Side chain changes in a minibinder against a CFEM domain-containing protein

The target is a CFEM domain-containing protein from Dothideomycetes.

Target sequence: MKSFAILAVVGVALAQDAGSLPQCGQTCVNNMIAIAQSSFGCSSGDVACYCSNQDFGYGVRDCAREACGSDAVAAQVISYGATYCAGE

Starting binder sequence: GGELVDAVLDKNGNVAELRFRLRGREFIAKVAKMVTAEDEVLLFFLIRRVTRKRYNPLAFTVPPENLRKPEKVVERMARYIESDPDAKRRFLLQ

In silico complex, binder last:
Amino acid sequence: MKSFAILAVVGVALAQDAGSLPQCGQTCVNNMIAIAQSSFGCSSGDVACYCSNQDFGYGVRDCAREACGSDAVAAQVISYGATYCAGE
Amino acid sequence: GGELVDAVLDKNGNVAELRFRLRGREFIAKVAKMVTAEDEVLLFFLIRRVTRKRYNPLAFTVPPENLRKPEKVVERMARYIESDPDAKRRFLLQ
Repeated sequence: MKSFAILAVVGVALAQDAGSLPQCGQTCVNNMIAIAQSSFGCSSGDVACYCSNQDFGYGVRDCAREACGSDAVAAQVISYGATYCAGE
Repeated sequence: GGELVDAVLDKNGNVAELRFRLRGREFIAKVAKMVTAEDEVLLFFLIRRVTRKRYNPLAFTVPPENLRKPEKVVERMARYIESDPDAKRRFLLQ
């Protein structure tokens, strides 16, 4: 069983806030941000930088498939990742 | 599968970078982040085809003992890329 941590997620209007994701999803998103910062020099909060240097959403998706323990939790995280770069 | 061409190991003997061939293409994959759990290690790679500049992320788990075995990591990576429709499109069909 693959489990990094599962948190209940409350669907509020702040869809860009990774803090509302289950813990496995927060891990995935935060690791992709950390990679953008360390590997491409992106400033903290610079979503355009995170998205232009890599396929951010696919990185989140790959991570969620491996790290989240249920298909429903993984799907929630994948949906968040798929829309993260939509405005960029 | 994939064919290991070369590997760079860190000071602990764990994989840091791989050069490999798959389906007539050659890639460089760098370990960008590692998340260790009790029974598995989640590896985040940044991968580019040697003919291209853009890195594409890929993440999957390996058993901890495979961190020191570049050929096993390439085998796992190739299996993931060939079996996952989105990874196959990103790495083999573009």

All structures and binding outcomes described here are predicted by computation, and none has been measured in an experiment.

Round 1 applies V35->K to strand 3 of the starting binder, which serves as the first template, and predicted binding is weaker. The valine only grazes target N31, and with lysine the binder cannot be placed reliably. So small a contact does little to explain the loss, though a long, charged side chain may fit poorly here. The template keeps V35.

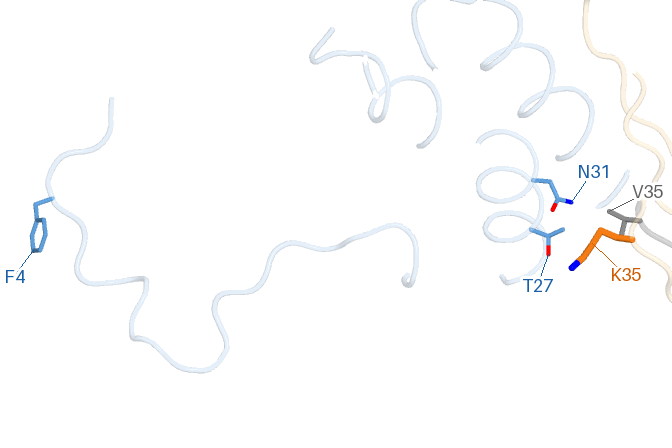
Binder mutation V35->K near target T27 and N31, with the old side chain in gray, the new one in orange and target residues in blue. Each close-up shows one of several predicted models, with close polar atoms joined by dashes; the text goes by what most predictions agree on, which may be fewer bonds.

Round 2 combines K33->R in strand 3 with F60->I in strand 5, and the modelled interface improves. Like the lysine, R33 lies against target N31, A34 and I35, but it adds a hydrogen bond to N31, an interaction well suited to its guanidinium group. I60 makes lighter contact with target E66 than the phenylalanine does. Elsewhere, binder V35, L42 and T61 gain packing against target T27, C63 and E66, respectively. Neither mutation can be credited alone, and both enter the template.

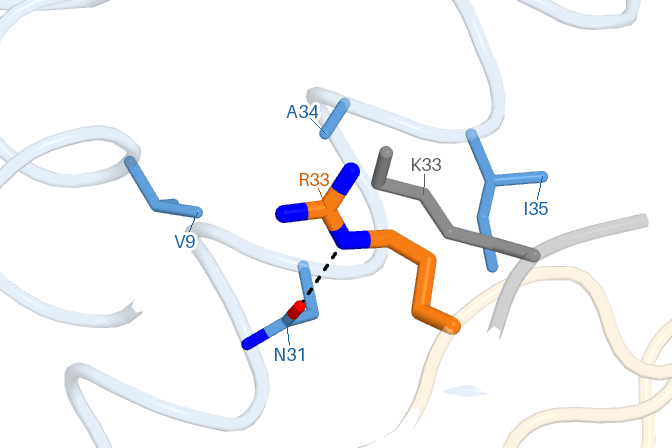
Binder mutation K33->R beside target N31, A34 and I35.

Round 3 pairs F44->Y in strand 4 with D84->L in a loop. Predicted affinity falls sharply. In the template, F44 nestles among target N31, M32, I35 and C63, while D84 forms a salt bridge with target R65. The variant has no dependable docked position. A hydroxyl in a largely nonpolar site, the missing carboxylate, or both could be responsible, and neither mutation is kept.

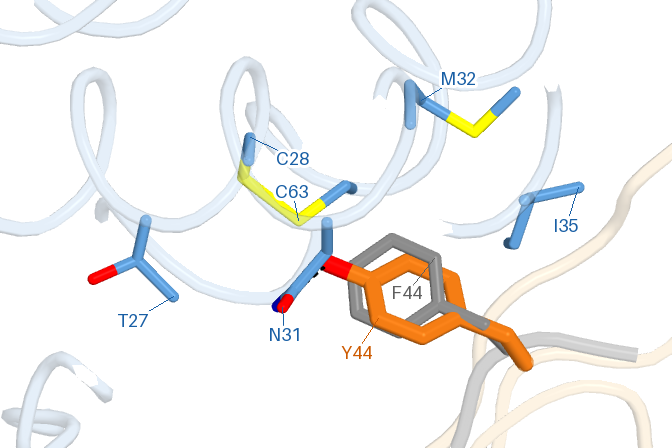
Binder mutation F44->Y among target N31, M32, I35 and C63.

In round 4, the same positions receive F44->D and D84->S, a combination computed to be highly unfavorable. The binding geometry is again uncertain. Aspartate would bring a charge to the patch that the phenyl ring covers, and serine cannot form a salt bridge with target R65. The two possible costs cannot be separated, and the template stands.

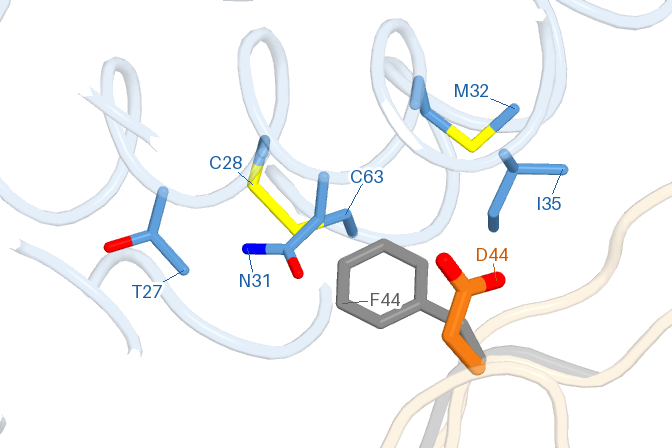
Binder mutation F44->D, overlaid on the template's pose, with target N31, M32, I35 and C63.

Round 5 tests F44->Q alone, and predicted binding is much weaker. No trustworthy complex emerges, so a change at this position is enough to upset the model. Glutamine is neutral but polar and flexible, and it probably cannot replace the broad hydrophobic face that F44 presents to target M32 and I35. F44 stays.

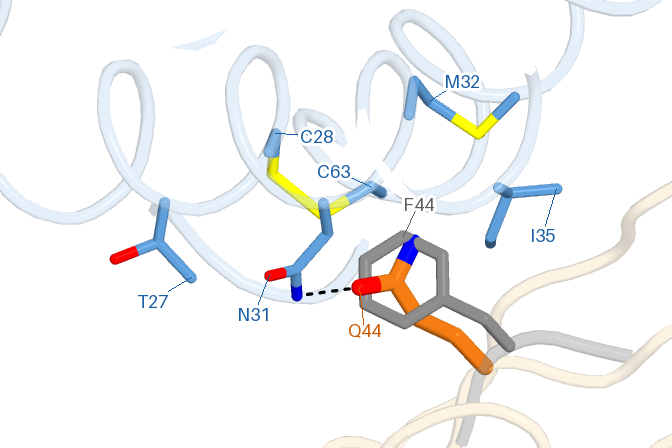
Binder mutation F44->Q with target N31, M32, I35 and C63.

Round 6 makes D84->L by itself, and the modelled interface deteriorates severely. The binder's aspartate sits near the like charge of target D62, but also pairs with target R65. Leucine would remove both interactions, and the variant's placement is unreliable. The salt bridge, or simply a polar residue in this charged neighborhood, appears to be worth more than relief of the repulsion. D84 is retained.

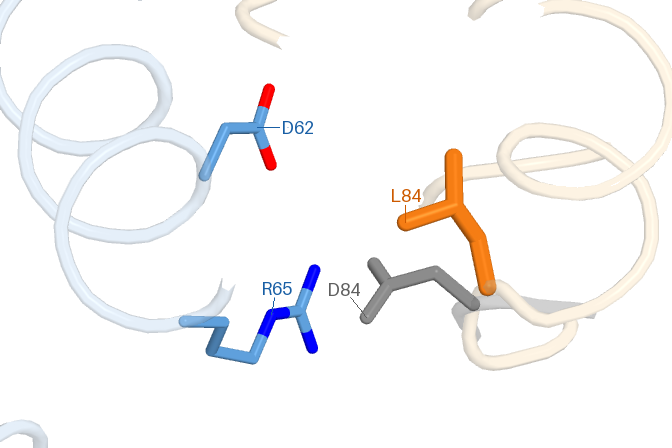
Binder mutation D84->L near target D62 and R65.

With T36->P in strand 3, round 7 sees predicted affinity rise. Neither threonine nor proline makes a lasting contact with the target, and binder V35 and L42 lose their packing against target T27 and C63. The contacts therefore do not explain the gain. Proline restricts the backbone and might favor a useful local shape. P36 joins the template.

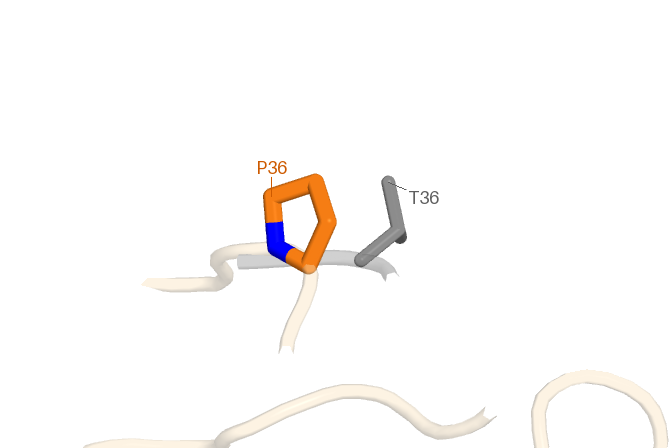
Binder mutation T36->P, with no target residue near enough to be drawn.

Round 8 introduces L58->R and A59->Y together in strand 5, and predicted binding is far weaker. Binder L58 only brushes target D62, whereas A59 fits against D62 and C63 on a target helix. The variant cannot be docked with confidence. Tyrosine may be too large for a space occupied by a methyl group, but the arginine could also contribute. Both are discarded.

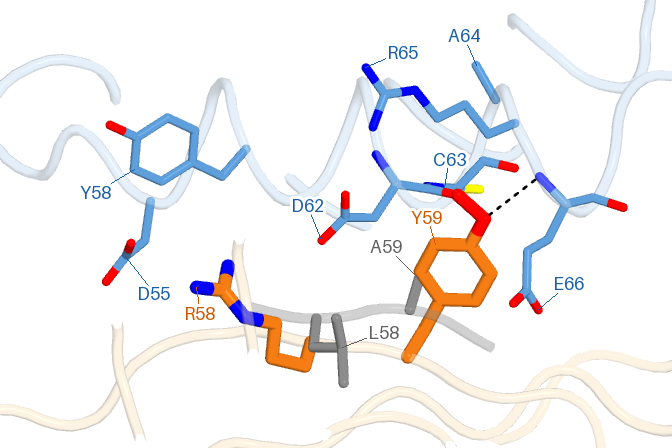
Binder mutations L58->R and A59->Y with nearby target residues, including Y58, D62, C63 and E66.

Round 9 places Y80->R in helix 1, leaving predicted affinity about the same. Tyrosine hydrogen bonds to target D62 and rests against D62 and E66. Arginine preserves that packing, bonds to the D62 backbone and forms salt bridges with both acids. The cost of drawing charged groups out of water may offset the new attraction. The template keeps Y80.

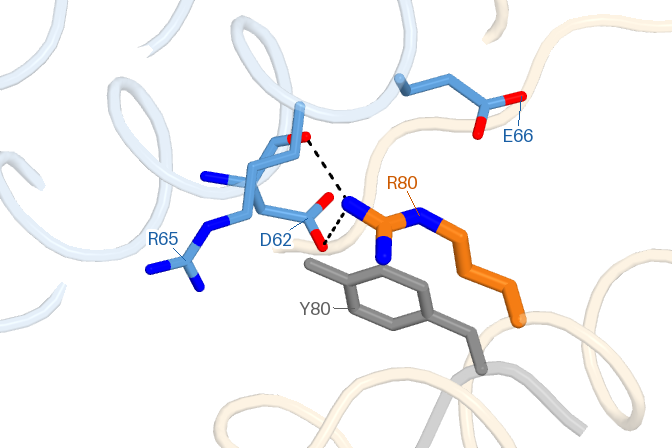
Binder mutation Y80->R facing target D62, R65 and E66.

F44->R, in round 10, is computed to be strongly unfavorable. The ring's contacts with target N31, M32, I35 and C63 give way to an uncertain binding mode. As with the other polar replacements at this position, a poor match to a mostly hydrophobic surface is the likely reason. The mutation is dropped.

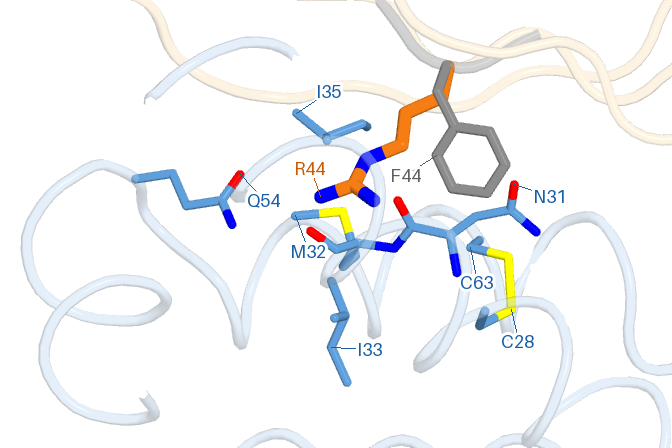
Binder mutation F44->R, superimposed on the template's pose, near target N31, M32, I35 and C63.

Round 11 makes L46->Q in strand 4, and predicted affinity falls steeply. Leucine sits against target I35 and F40, whereas glutamine only skims I35 and S39. Binder P57 also loses contact with target M32, and binder D86 with target Y58, although binder L42 regains target C63. L46 seems to extend the hydrophobic surface around F44, a role that an amide fills poorly, and it remains in the template.

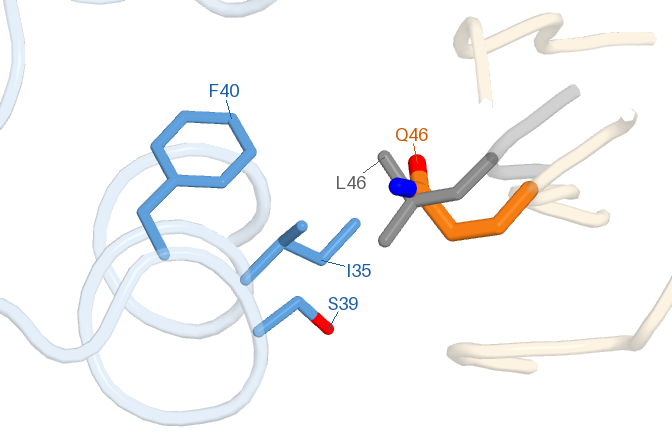
Binder mutation L46->Q beside target I35, S39 and F40.

Round 12 brings D86->V to helix 2, and predicted binding is much stronger. Aspartate contacts target Y58 and R61 and forms a salt bridge with the latter. Valine gives up that bridge but still touches both residues, and binder L42 recovers its contact with target C63. Valine may suit the aromatic ring and the arginine's hydrocarbon stem better than a short side chain whose charge is held close to the backbone. V86 is carried forward.

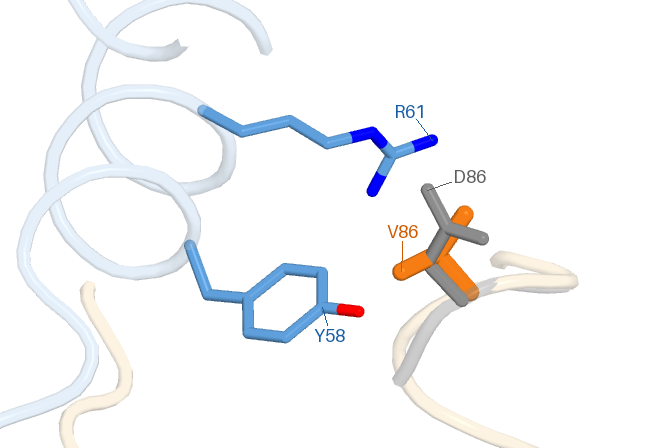
Binder mutation D86->V next to target Y58 and R61.

Round 13 combines P57->K and T61->Y in strand 5. The modelled interface deteriorates greatly. Binder P57 tucks against target M32, D55 and G59, and T61 holds target E66 through packing and two hydrogen bonds, one involving backbone. The variant yields no reliable arrangement. Either larger residue could crowd this closely fitted strand, and neither is adopted.

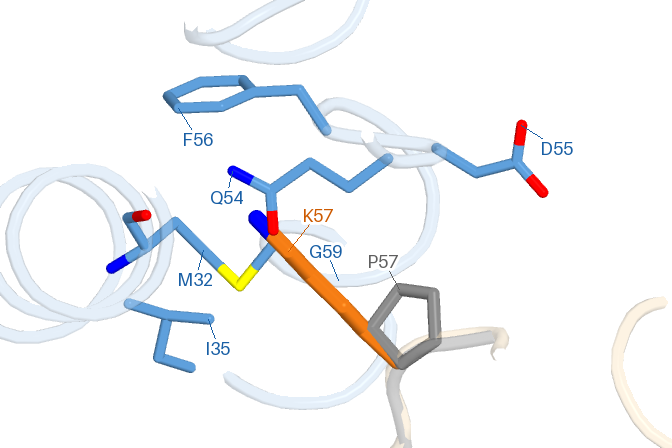
Binder mutation P57->K, laid over the template's pose, with target M32, D55 and G59.

In round 14, L4->V in strand 1 accompanies V86->E, and predicted binding is essentially unchanged. Binder position 4 has no persistent target contact in either form. E86 touches target R61 but not Y58. Contact with target D62 passes from binder A59 to L58, and binder R90 comes near the like charge of target R61. Unless L4->V masks a loss, an acid is acceptable at position 86, so charge removal alone is unlikely to explain round 12. The template keeps L4 and V86.

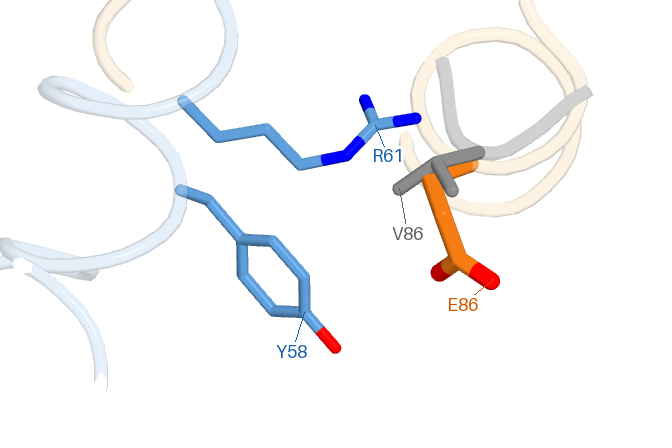
Binder mutation V86->E with target Y58 and R61.

Round 15 tries T61->I, and predicted affinity holds roughly level. Isoleucine loses the side chain hydrogen bond to target E66, keeps the backbone one and extends its packing to target A67. Binder Y80 gains contact with target R65, while binder L58 replaces A59 against target D62. Added packing plausibly compensates for the missing hydroxyl. T61 stays.

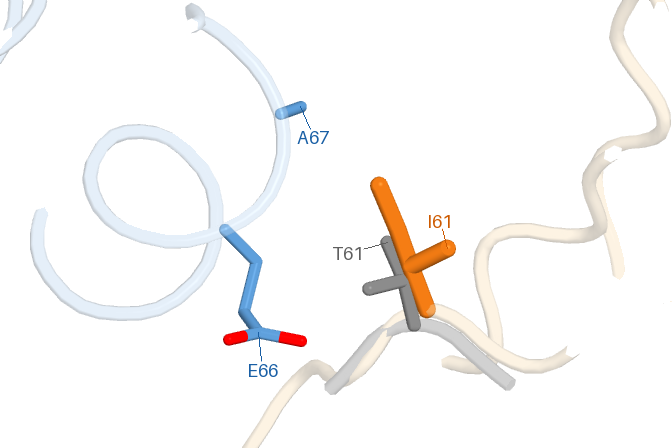
Binder mutation T61->I alongside target E66 and A67.

The pairing of F44->V and T61->R in round 16 is computed to be very unfavorable. Valine reaches target N31 and I35 but no longer M32 or C63. Arginine retains the packing and backbone hydrogen bond at target E66 but lacks threonine's second bond. Binder L42, A59 and I60 also lose contacts. The smaller footprint of valine suggests that size matters at position 44, although the share due to T61->R is unknown. The template is unchanged.

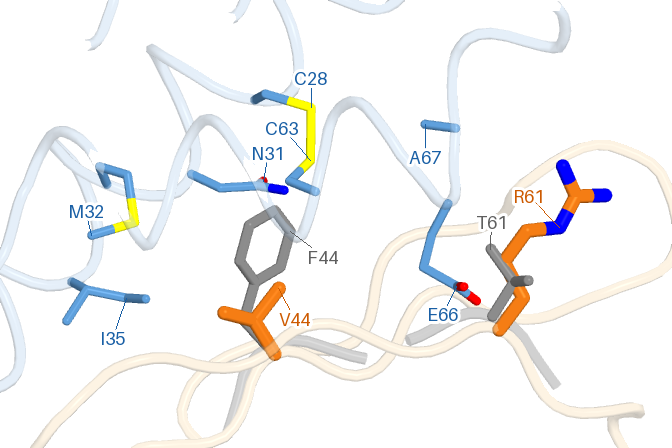
Binder mutations F44->V and T61->R with target N31, M32, I35, C63 and E66.

Round 17 makes I60->H, and predicted binding is weaker. Isoleucine in the current template lies against target E66, and so does histidine, so the contacts offer no clear explanation. A nonpolar, beta-branched residue may support strand 5 better. I60 is kept.

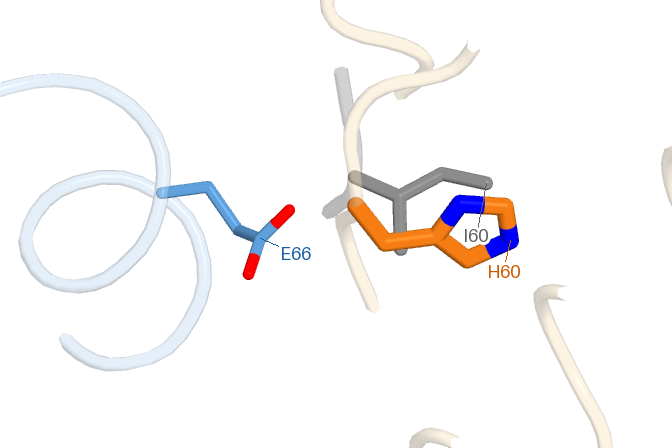
Binder mutation I60->H beside target E66.

In round 18, R90->I in helix 2 causes predicted affinity to fall. Both side chains rest on target Y58, but only arginine forms a salt bridge with target D62. Loss of that charge pair is the probable cost, and R90 remains.

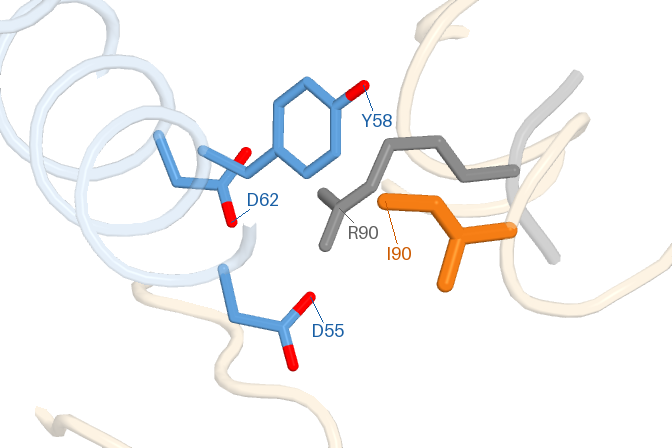
Binder mutation R90->I near target D55, Y58 and D62.

Round 19 tests L58->E, and the modelled interface deteriorates sharply. Leucine makes only glancing contact with target D62, yet the glutamate variant has no well-defined bound position. Repulsion from D62 or disturbance of strand 5 could account for this, and the latter might also apply to the arginine in round 8. The template keeps L58.

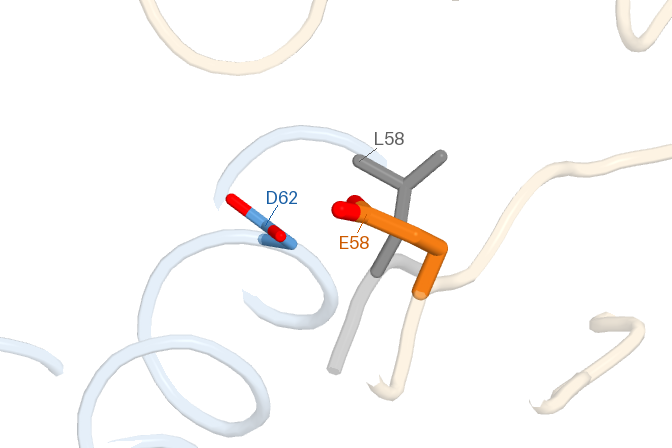
Binder mutation L58->E next to target D62.

The best design overall is the template formed in round 12. It carries K33->R, T36->P, F60->I and D86->V, its interface is modelled with confidence, and its predicted binding is far stronger than that of the starting binder.

Final binder sequence: GGELVDAVLDKNGNVAELRFRLRGREFIAKVARMVPAEDEVLLFFLIRRVTRKRYNPLAITVPPENLRKPEKVVERMARYIESDPVAKRRFLLQ

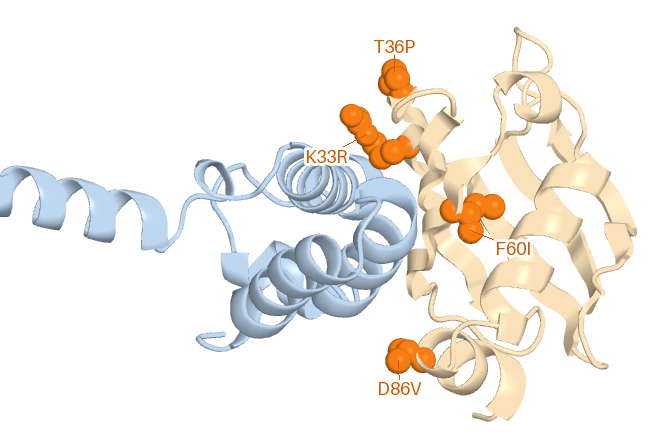
The whole final complex, with the target in pale blue, the binder in pale orange and side chains that differ from the start as orange spheres.

Against this target, the predictions favor a binder that covers the hydrophobic patch of target M32, I35, F40 and C63 with a phenyl ring at binder position 44 and a leucine at 46. Polar replacements at either position are strongly disfavored. Along strand 5, the favored design has compact P57 and A59, nonpolar L58 and I60, and threonine or isoleucine at 61 with a backbone hydrogen bond to target E66. Glutamate at 58 and histidine at 60 are best avoided. Bulky residues at 57 and 59 are suspect, though they appear only in paired mutations. In strand 3, the predictions prefer valine to lysine at 35, proline at 36, and R33 when introduced together with I60.

Around target R61, D62, R65 and E66, the predictions favor specific charge partners, with binder D84 facing the arginines and binder R90 facing D62. Either tyrosine or arginine serves at binder position 80, and valine is much preferred to aspartate at 86, beside target Y58 and R61. Extra salt bridges do not by themselves raise predicted affinity, so the favored approach is to preserve those at 84 and 90 while keeping the hydrophobic center intact.